Target: desulfoferrodoxin ferrous iron-binding domain-containing protein, from bacteria.

Target sequence: MKQMKRREFIKNTAIIGGAAMSLSVLPGTVHADKGQPPQTLKDPENPSTLEKKHVPLVEAPTQVKKDQWFDVRVKVGFMIPHPSTPGHWIDEIKLLVNGKEVSEIDNDMGGISSPDGCFRIKLQGPAEIRAIIHCNLHGTWTGDSVKVNVS

Starting binder sequence: QEPSPEEDFEFFYYLYRRILQNIPDGNLEKASERMVELFVRRFKMSERDAREIARRLARREEEADRQ

Folding the sequences together gives this model.
Amino acid sequence: MKQMKRREFIKNTAIIGGAAMSLSVLPGTVHADKGQPPQTLKDPENPSTLEKKHVPLVEAPTQVKKDQWFDVRVKVGFMIPHPSTPGHWIDEIKLLVNGKEVSEIDNDMGGISSPDGCFRIKLQGPAEIRAIIHCNLHGTWTGDSVKVNVS
Amino acid sequence: QEPSPEEDFEFFYYLYRRILQNIPDGNLEKASERMVELFVRRFKMSERDAREIARRLARREEEADRQ
Repeated sequence: MKQMKRREFIKNTAIIGGAAMSLSVLPGTVHADKGQPPQTLKDPENPSTLEKKHVPLVEAPTQVKKDQWFDVRVKVGFMIPHPSTPGHWIDEIKLLVNGKEVSEIDNDMGGISSPDGCFRIKLQGPAEIRAIIHCNLHGTWTGDSVKVNVS
Repeated sequence: QEPSPEEDFEFFYYLYRRILQNIPDGNLEKASERMVELFVRRFKMSERDAREIARRLARREEEADRQ
């Protein structure tokens, strides 16, 4: 993470021995379902089929103007398509900016909802953008962040 | 089955993005050279074919960068 502004991540990690409530007080951190970290590629040069279906791709411009709206796209299943059926779909897509969740798409009905999300944001300074997604059968996944510079 | 660049383009685009993000100035030519090295070393591709696919990956990134 070249330009990531992580103010409290080390502090939040260090409270693991404390109370079960620690994750709920972590500013700007990944909010993992049921206290488990998101899944991701174990070996990027040899992804499994499950990883290819679930690891999200974040697309955003590398440079934006300060306070100018731009789009961030999150694509799940870009390597191998992920289904959307009543019993199997991507039911949640979260967008994180500098480790803090800023927006979320909740897909309540499989079969209709796309595994893709589009978010419109603006920035005051450089930021790291990451997505966390949830599959109703296969759990929570994340991928590589994208750095966005501001001019 | 071993991935091929012609059949697994989006997977290789993901690898290209990882390489690019580790290049301090975001230089696409440097990312493409490193991707060619990966194609030759790991995927046993000829340098000529590797460079052709790397050009397509760079174009994909340029198109994704537009808004």

All structures and binding effects described here came from computation, and none was measured.

## Step 1: F11R+R18Y

With F11R+R18Y included, the binder was predicted to fall far short of the starting design, which remained the current lead. Both positions lay on the binder's first helix. F11 had rested against the target's E45, P47 and M79, while R18 had touched the target's P44 and formed a salt bridge with its D144. The variant could not be placed reliably on the target. Putting a charge on a largely nonpolar patch and removing an ion pair could each have contributed.

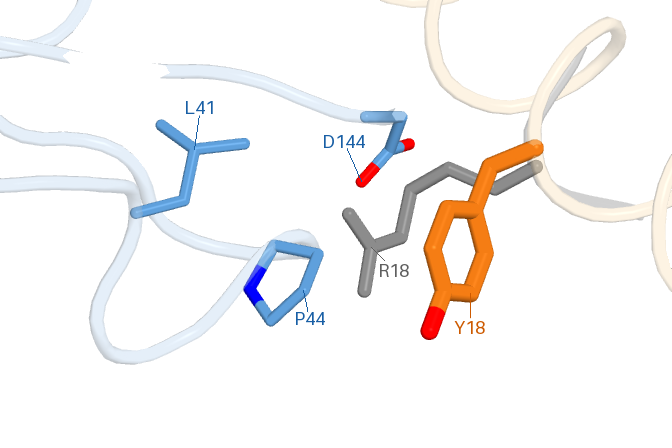
R18Y near the target's L41, P44 and D144, with the variant laid onto the earlier pose, the old side chain gray, the new one orange and target residues blue. These views use one predicted model apiece and draw its polar contacts as dashes; a bond that most other predictions lack is treated as absent in the text.

## Step 2: F11Y+L15E+L38V+R41M

The replacements F11Y+L15E+L38V+R41M greatly weakened predicted affinity, and no dependable pose emerged. On the binder's second helix, L38 had only grazed the target's E45, and R41 had made no lasting contact. The first helix seemed to have more to lose: tyrosine added a hydroxyl to the ring at position 11, and glutamate put a charge where L15 had met the target's P44. Polar groups are costly to bury without a partner, though no single cause could be identified.

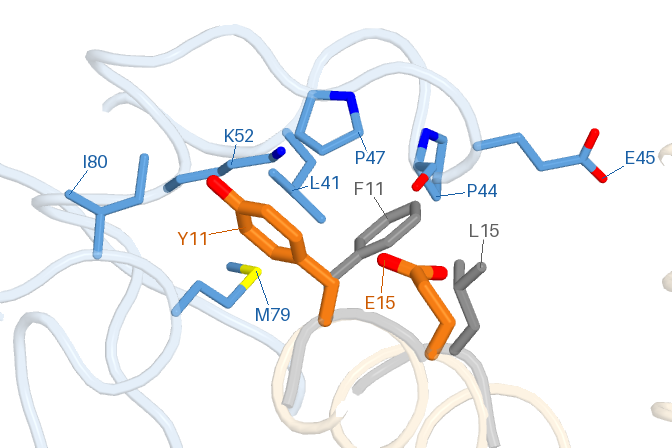
F11Y and L15E laid onto the earlier pose, near the target's P44, E45, P47 and M79.

## Step 3: E10L+L15Y

The E10L+L15Y variant probably bound far worse, according to the prediction. In the current lead, the binder's E10 lay against the target's F78, and its L15 against the target's P44. Leucine might have seemed a natural neighbor for phenylalanine, but the variant had no trustworthy pose. The bulkier tyrosine may have crowded the proline, although the contacts could not establish this.

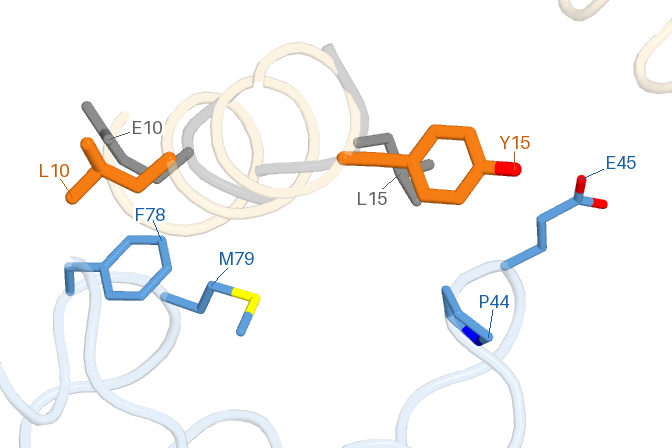
L15Y and E10L laid onto the earlier pose, near the target's P44, E45, F78 and M79.

## Step 4: G26Q+E61Q

Computed affinity following G26Q+E61Q turned out much higher, and this variant became the current lead. The binder's G26, in a loop, had made no persistent contact. Q26 reached the target's T62 and hydrogen-bonded to the backbone of its K147. On the binder's third helix, E61 had only brushed the target's T62, whereas Q61 settled against it and hydrogen-bonded to the backbone of the target's A60.

The pose shifted, and the binder's R17 also met the target's V146. A side-chain amide can both donate and accept hydrogen bonds, which plausibly suited these exposed stretches of backbone. The two replacements shared the credit.

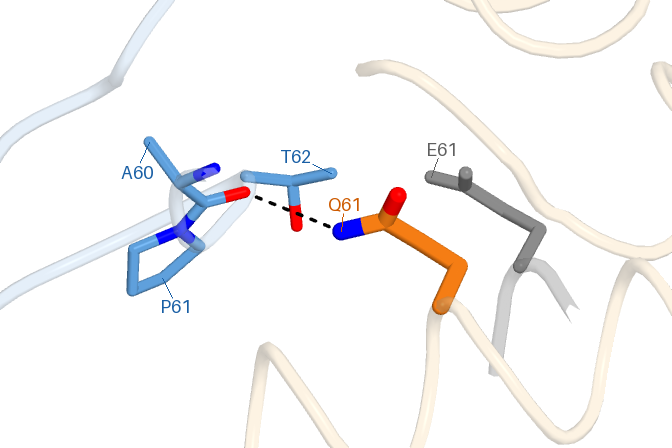
E61Q beside the target's A60, P61 and T62.

## Step 5: R18Y+Q26M+Q61N+D65Q

As long as it carried R18Y+Q26M+Q61N+D65Q, the binder was expected to trail the current lead badly. Its Y18 touched the target's P44 and D144 but could not form the salt bridge. M26, which had no amide, and N61, which was one carbon shorter, both lost their hold on the target. The binder's Q65 still hydrogen-bonded to the target's T62, but lacked the backbone bond that D65 had made there. The shifted pose brought new polar contacts with the target's K52 and D144, which apparently did not make up for these losses.

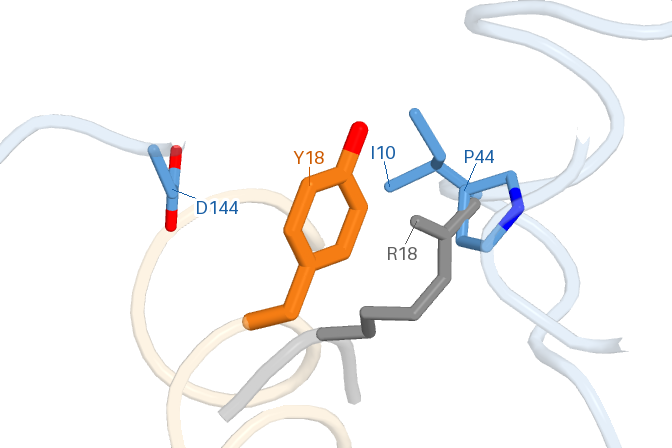
R18Y near the target's P44 and D144, with the old binder laid onto the new pose.

## Step 6: Q21N+D65N

The pair Q21N+D65N improved predicted affinity and was carried forward in the current lead. On the binder's first helix, Q21 had lain against the target's V146 and K147, with its side chain bonded to the backbone of the target's S145. The shorter N21 kept these contacts and added a side-chain hydrogen bond to the backbone of K147. The binder's N65 retained the hydrogen bonds to the target's T62, with less packing.

Elsewhere, the binder's R17 and Q26 gained bonds to the target's backbone at K147 and T62, respectively. This richer network was a likely source of the gain, though neither replacement was tested alone.

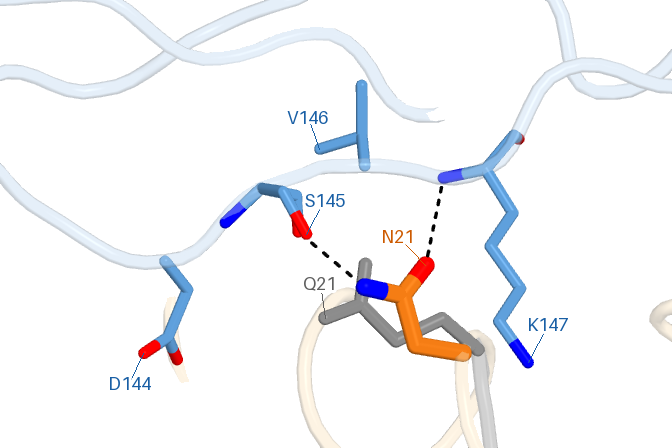
Q21N beside the target's D144, S145, V146 and K147.

## Step 7: E7H+F11D

The E7H+F11D variant was modelled as binding worse than the current lead. Near the binder's N terminus, H7 kept the contact E7 had made with the target's M79 and added its P81. The binder's D11, however, touched only M79, giving up the target's E45 and P47. A small, charged aspartate was probably a poor substitute for a broad ring on this surface, especially near the acidic E45.

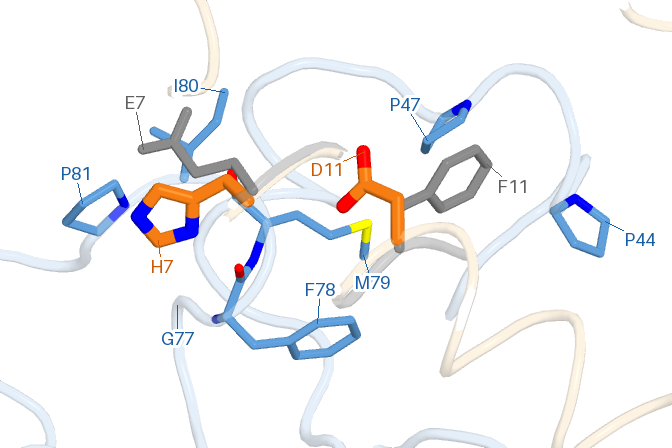
F11D and E7H near the target's P47, M79 and P81.

## Step 8: N21L+Q61S

Predicted affinity after N21L+Q61S came out far lower, and the variant had no reliable placement. Leucine resembles asparagine in size, but its side chain could not supply the hydrogen bonds from the binder's N21 to the target's S145 and K147. Serine was probably too short to reach the backbone of the target's A60 as the binder's Q61 had done. Two polar anchors may thus have gone at once.

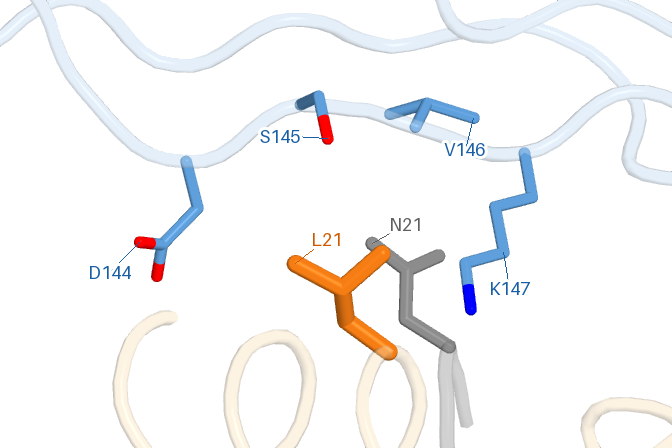
N21L beside the target's S145, V146 and K147.

## Step 9: F11M+L38I+R60S+Q61W

With F11M+L38I+R60S+Q61W in place, the binder was predicted to underperform the current lead by a wide margin. Its M11 still met the target's P47 and M79, and exchanged E45 for K52, while position 38 remained marginal. On the binder's third helix, S60 gave up the salt bridge from R60 to the target's E59. W61 leaned on the target's T62 without bonding to its A60.

The pose moved, and the binder's Y13 left the target's L57. Extra nonpolar bulk seemed no substitute for the lost polar links, although four replacements made the cause uncertain.

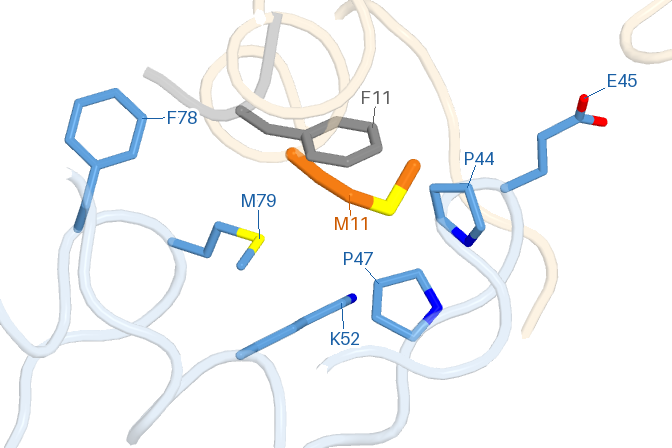
F11M among the target's E45, P47, K52 and M79.

## Step 10: R18H+A64I

The replacements R18H+A64I left computed affinity about as it was, and they were not kept. The binder's H18 traded the salt bridge with the target's D144 for a hydrogen bond and lost contact with its P44. On the binder's third helix, I64 filled out against the target's E59, A60 and P61, which alanine had scarcely reached. Either histidine was an adequate partner for the aspartate, or the added packing offset a loss at position 18.

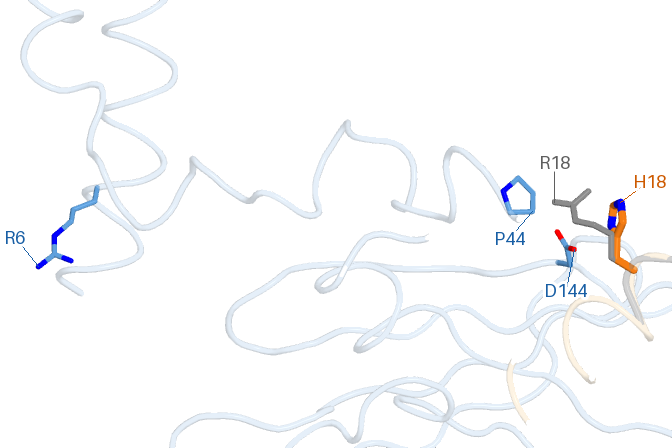
R18H near the target's P44 and D144.

## Step 11: R18E+R42H

The R18E+R42H variant probably bound much worse, the modelling suggested, and no credible pose was found. The binder's R18 and R42 had formed salt bridges with the target's D144 and E45, respectively. Glutamate would have faced D144 with a like charge, and histidine is shorter than arginine and mostly neutral. The result fitted a preference for positive partners along this acidic part of the target.

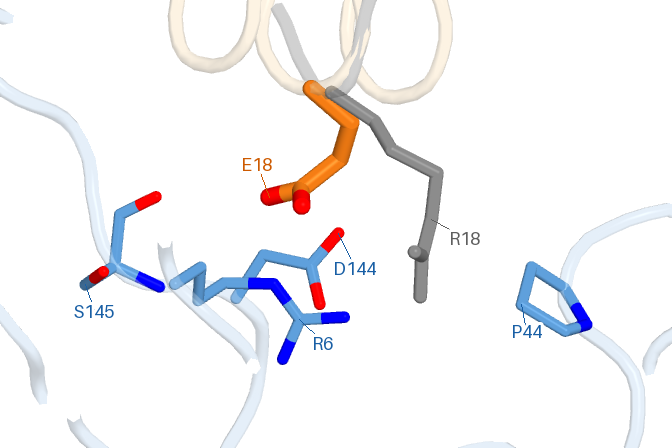
R18E laid onto the earlier pose, near the target's P44, D144 and S145.

## Step 12: Y13R+R18K

Expected affinity following Y13R+R18K was far lower. The binder's R13 abandoned the tyrosine's contact with the target's L57 and formed a salt bridge with its E59, but also came close to the target's positive K75. The binder's K18 kept the salt bridge to the target's D144 while losing P44.

In the shifted pose, the binder's F11 came away from the target's E45 and P47, and new contacts appeared near the target's N terminus. Satisfying charges apparently was not enough when the first helix lost its nonpolar seating.

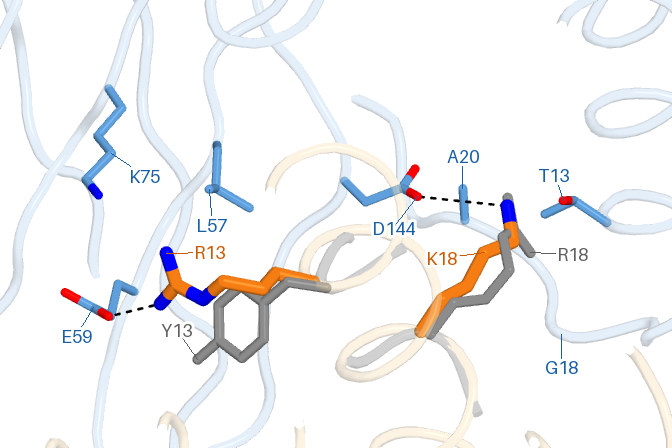
R18K and Y13R near the target's L57, E59, K75 and D144, with the old binder laid onto the new pose.

## Step 13: E7V+Y14L

As long as E7V+Y14L was included, the binder was predicted to lag behind the current lead. Its Y14 had nestled among the target's L41, V55, L57, F78 and D144, and had hydrogen-bonded to the backbone of D144. L14 kept L41 and F78 and picked up M79, but lost the rest, and the pose shifted. The binder's V7 also let go of the target's M79. Leucine lacked both the reach and the hydroxyl of tyrosine, making position 14 the likelier cause.

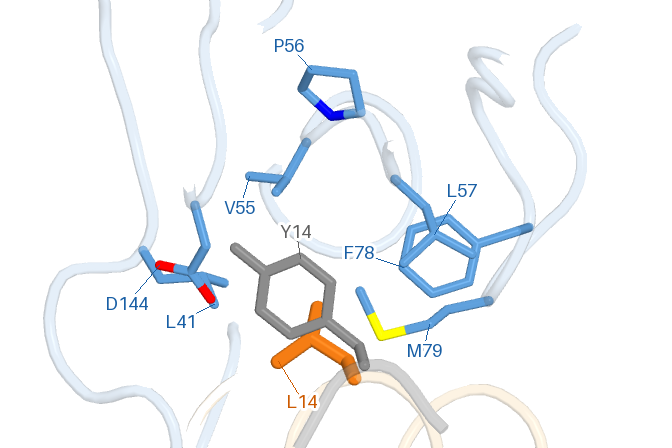
Y14L among the target's L41, V55, L57, F78, M79 and D144.

## Step 14: Y13N+Y14L

The combination Y13N+Y14L sharply weakened predicted affinity. The binder's L14 made the same reduced contacts as before, and its N13 only skimmed the target's L57 and E59. Neither position now covered L57 well. As the pose moved, the binder's R17 left the target's V146 and K147 for a salt bridge with its E59. The drop exceeded that of step 13, which shared Y14L, suggesting that the ring at position 13 mattered too.

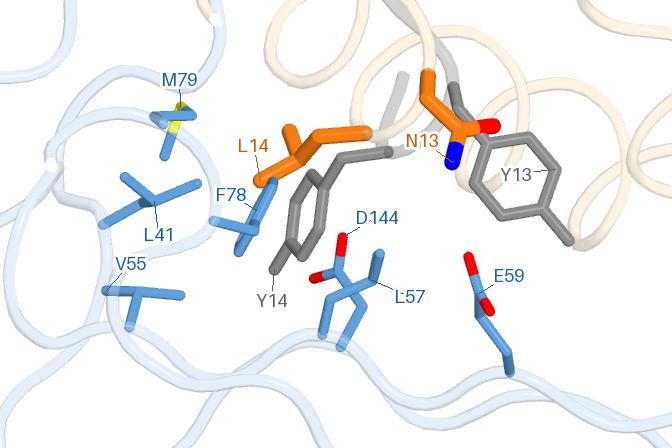
Y14L and Y13N near the target's L41, V55, L57, E59, F78 and D144.

## Step 15: F11N+N21P

The F11N+N21P variant was computed to bind far worse. Like aspartate earlier, the binder's N11 touched only the target's M79, so a small side chain covered this patch poorly even without a charge. The binder's P21 touched the target's K147 but made none of the asparagine's hydrogen bonds, and the pose shifted. Proline has no backbone NH and may also have distorted the first helix.

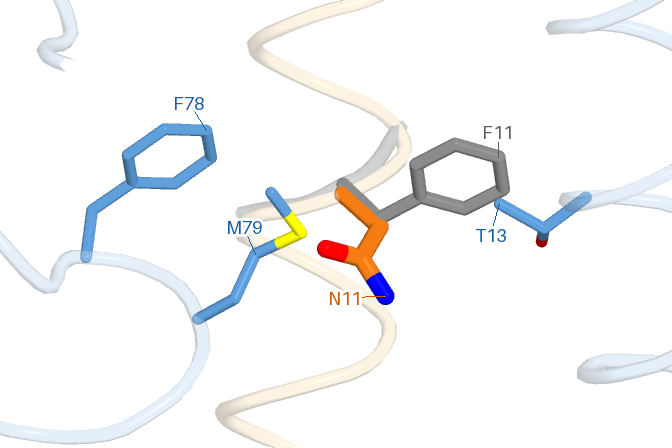
F11N near the target's F78 and M79, with the old binder laid onto the new pose.

## Step 16: E7P+Q26N

Modelled affinity following E7P+Q26N turned out essentially unchanged, so the current lead stayed. The binder's N26 preserved the hydrogen bonds to the target's backbone at T62 and K147, losing only some packing against K147. Either amide length therefore seemed workable in this loop. The binder's P7 lost the target's M79 at no evident cost, which supported attributing the decline in step 13 mainly to Y14L.

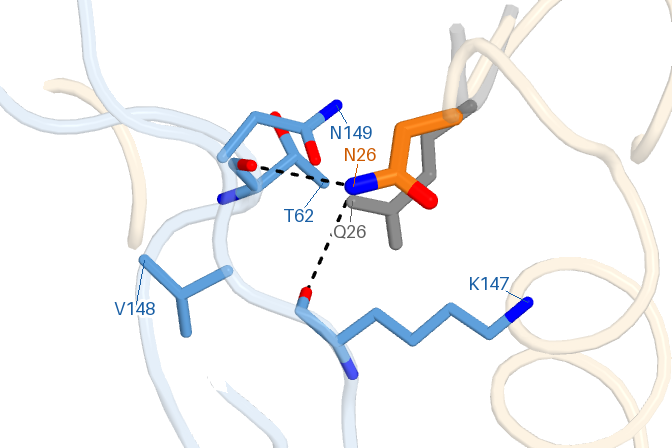
Q26N near the target's T62, K147 and N149.

## Step 17: F11M+R60E+A64G+Q67L

Carrying F11M+R60E+A64G+Q67L, the binder was expected to fall well below the current lead. Its M11 held the target's P47 and M79 but not E45. The binder's E60 reversed the charge that had paired with the target's E59 and made no lasting contact, while G64 offered almost no surface and may have loosened the third helix.

At the binder's C terminus, L67 moved to the target's E59 and R73, surrendering the glutamine's contact with P61 and its hydrogen bond to the backbone of D71. The pose changed, and the loss could not be pinned on one replacement.

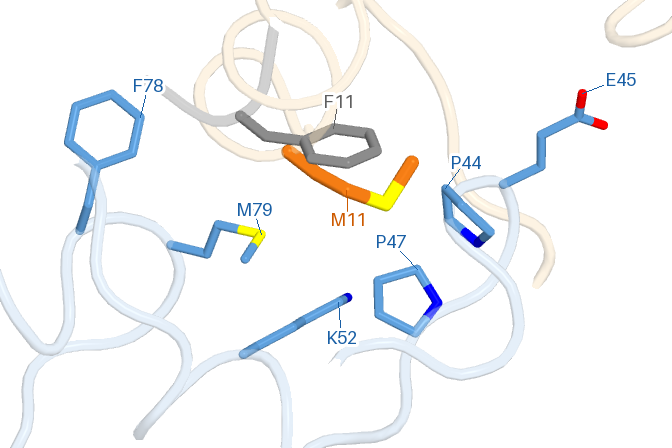
F11M near the target's E45, P47 and M79.

## Step 18: Y14H+R42K

The replacements Y14H+R42K greatly reduced predicted affinity, though both looked conservative. The binder's H14 touched only the target's L41 and F78, missing V55, L57 and the backbone bond to D144. The binder's K42 stayed positive but hardly reached the target's E45, so that salt bridge disappeared, and the pose shifted. Reach and hydrogen-bond geometry seemed to matter here beyond simply keeping a ring or a charge.

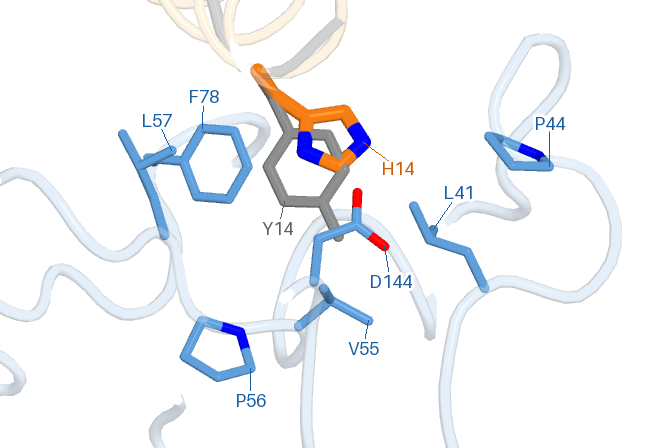
Y14H among the target's L41, V55, L57, F78 and D144.

## Step 19: E10G+R17V+I19V+L57A

The E10G+R17V+I19V+L57A variant probably bound better, by the prediction, and it became the current lead. All four side chains became smaller. The binder's G10 only brushed the target's F78 and M79. Its V17 lay lightly against the target's L57, V58 and V146, without the arginine's bond to K147. The binder's positions 19 and 57 had no stable target contact before or after.

The pose shifted, and the binder's Y13 gained contact with the target's F78 and E59, including a hydrogen bond to E59. Meanwhile, the binder's Y14 lost the target's F78, and its N21 lost the bond to the target's S145. Trimming the neighbors of Y13 may have let it settle more fully, but the contacts explained the gain only in part.

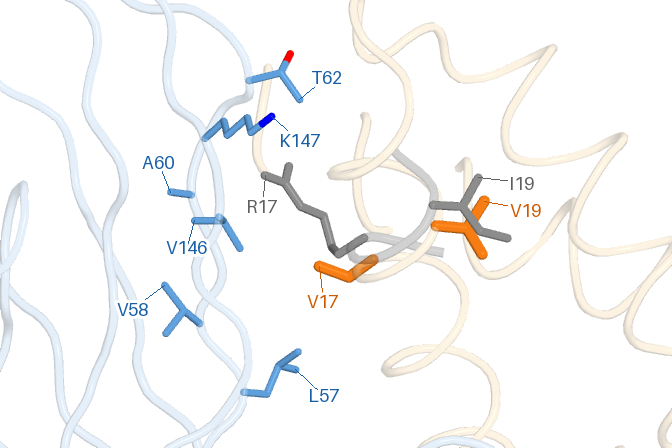
R17V and I19V, shown with the target's L57, V58, V146 and K147.

## What the predictions favored

The best design overall came from step 19 and was predicted to bind far better than the start. It carried E10G+R17V+I19V+Q21N+G26Q+L57A+E61Q+D65N.

Final binder sequence: QEPSPEEDFGFFYYLYVRVLNNIPDQNLEKASERMVELFVRRFKMSERDAREIARRAARRQEEANRQ

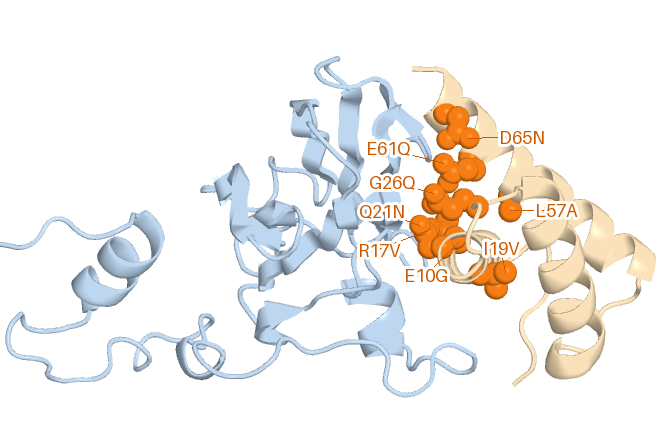
The whole final complex, with the target pale blue, the binder pale orange and side chains that differ from the start as orange spheres.

The predictions favored three aromatic residues on the binder's first helix. F11 covered the target's P47 and M79, Y13 met its L57, E59 and F78, and Y14 lay among its L41, V55 and L57 while hydrogen-bonding to D144. Every variant that replaced one of these fared worse, though always alongside other replacements.

Around these rings, the predictions favored arginines at binder positions 18, 42 and 60, paired with the target's D144, E45 and E59, respectively. Histidine at 18 was tolerated in the company of A64I. They also favored amides facing the target's backbone: N21 and Q26 at K147, Q61 at A60, N65 at T62 and Q67 at D71. Length appeared to matter, with asparagine favored at 21, glutamine at 61 and either at 26.

The binder's position 7 seemed permissive, and small side chains were accommodated at 10 and 17. The predictions argued against shrinking or charging the aromatic positions, placing acids opposite the target's acids, exchanging the backbone-binding amides for nonpolar side chains, and assuming that lysine could stand in for arginine.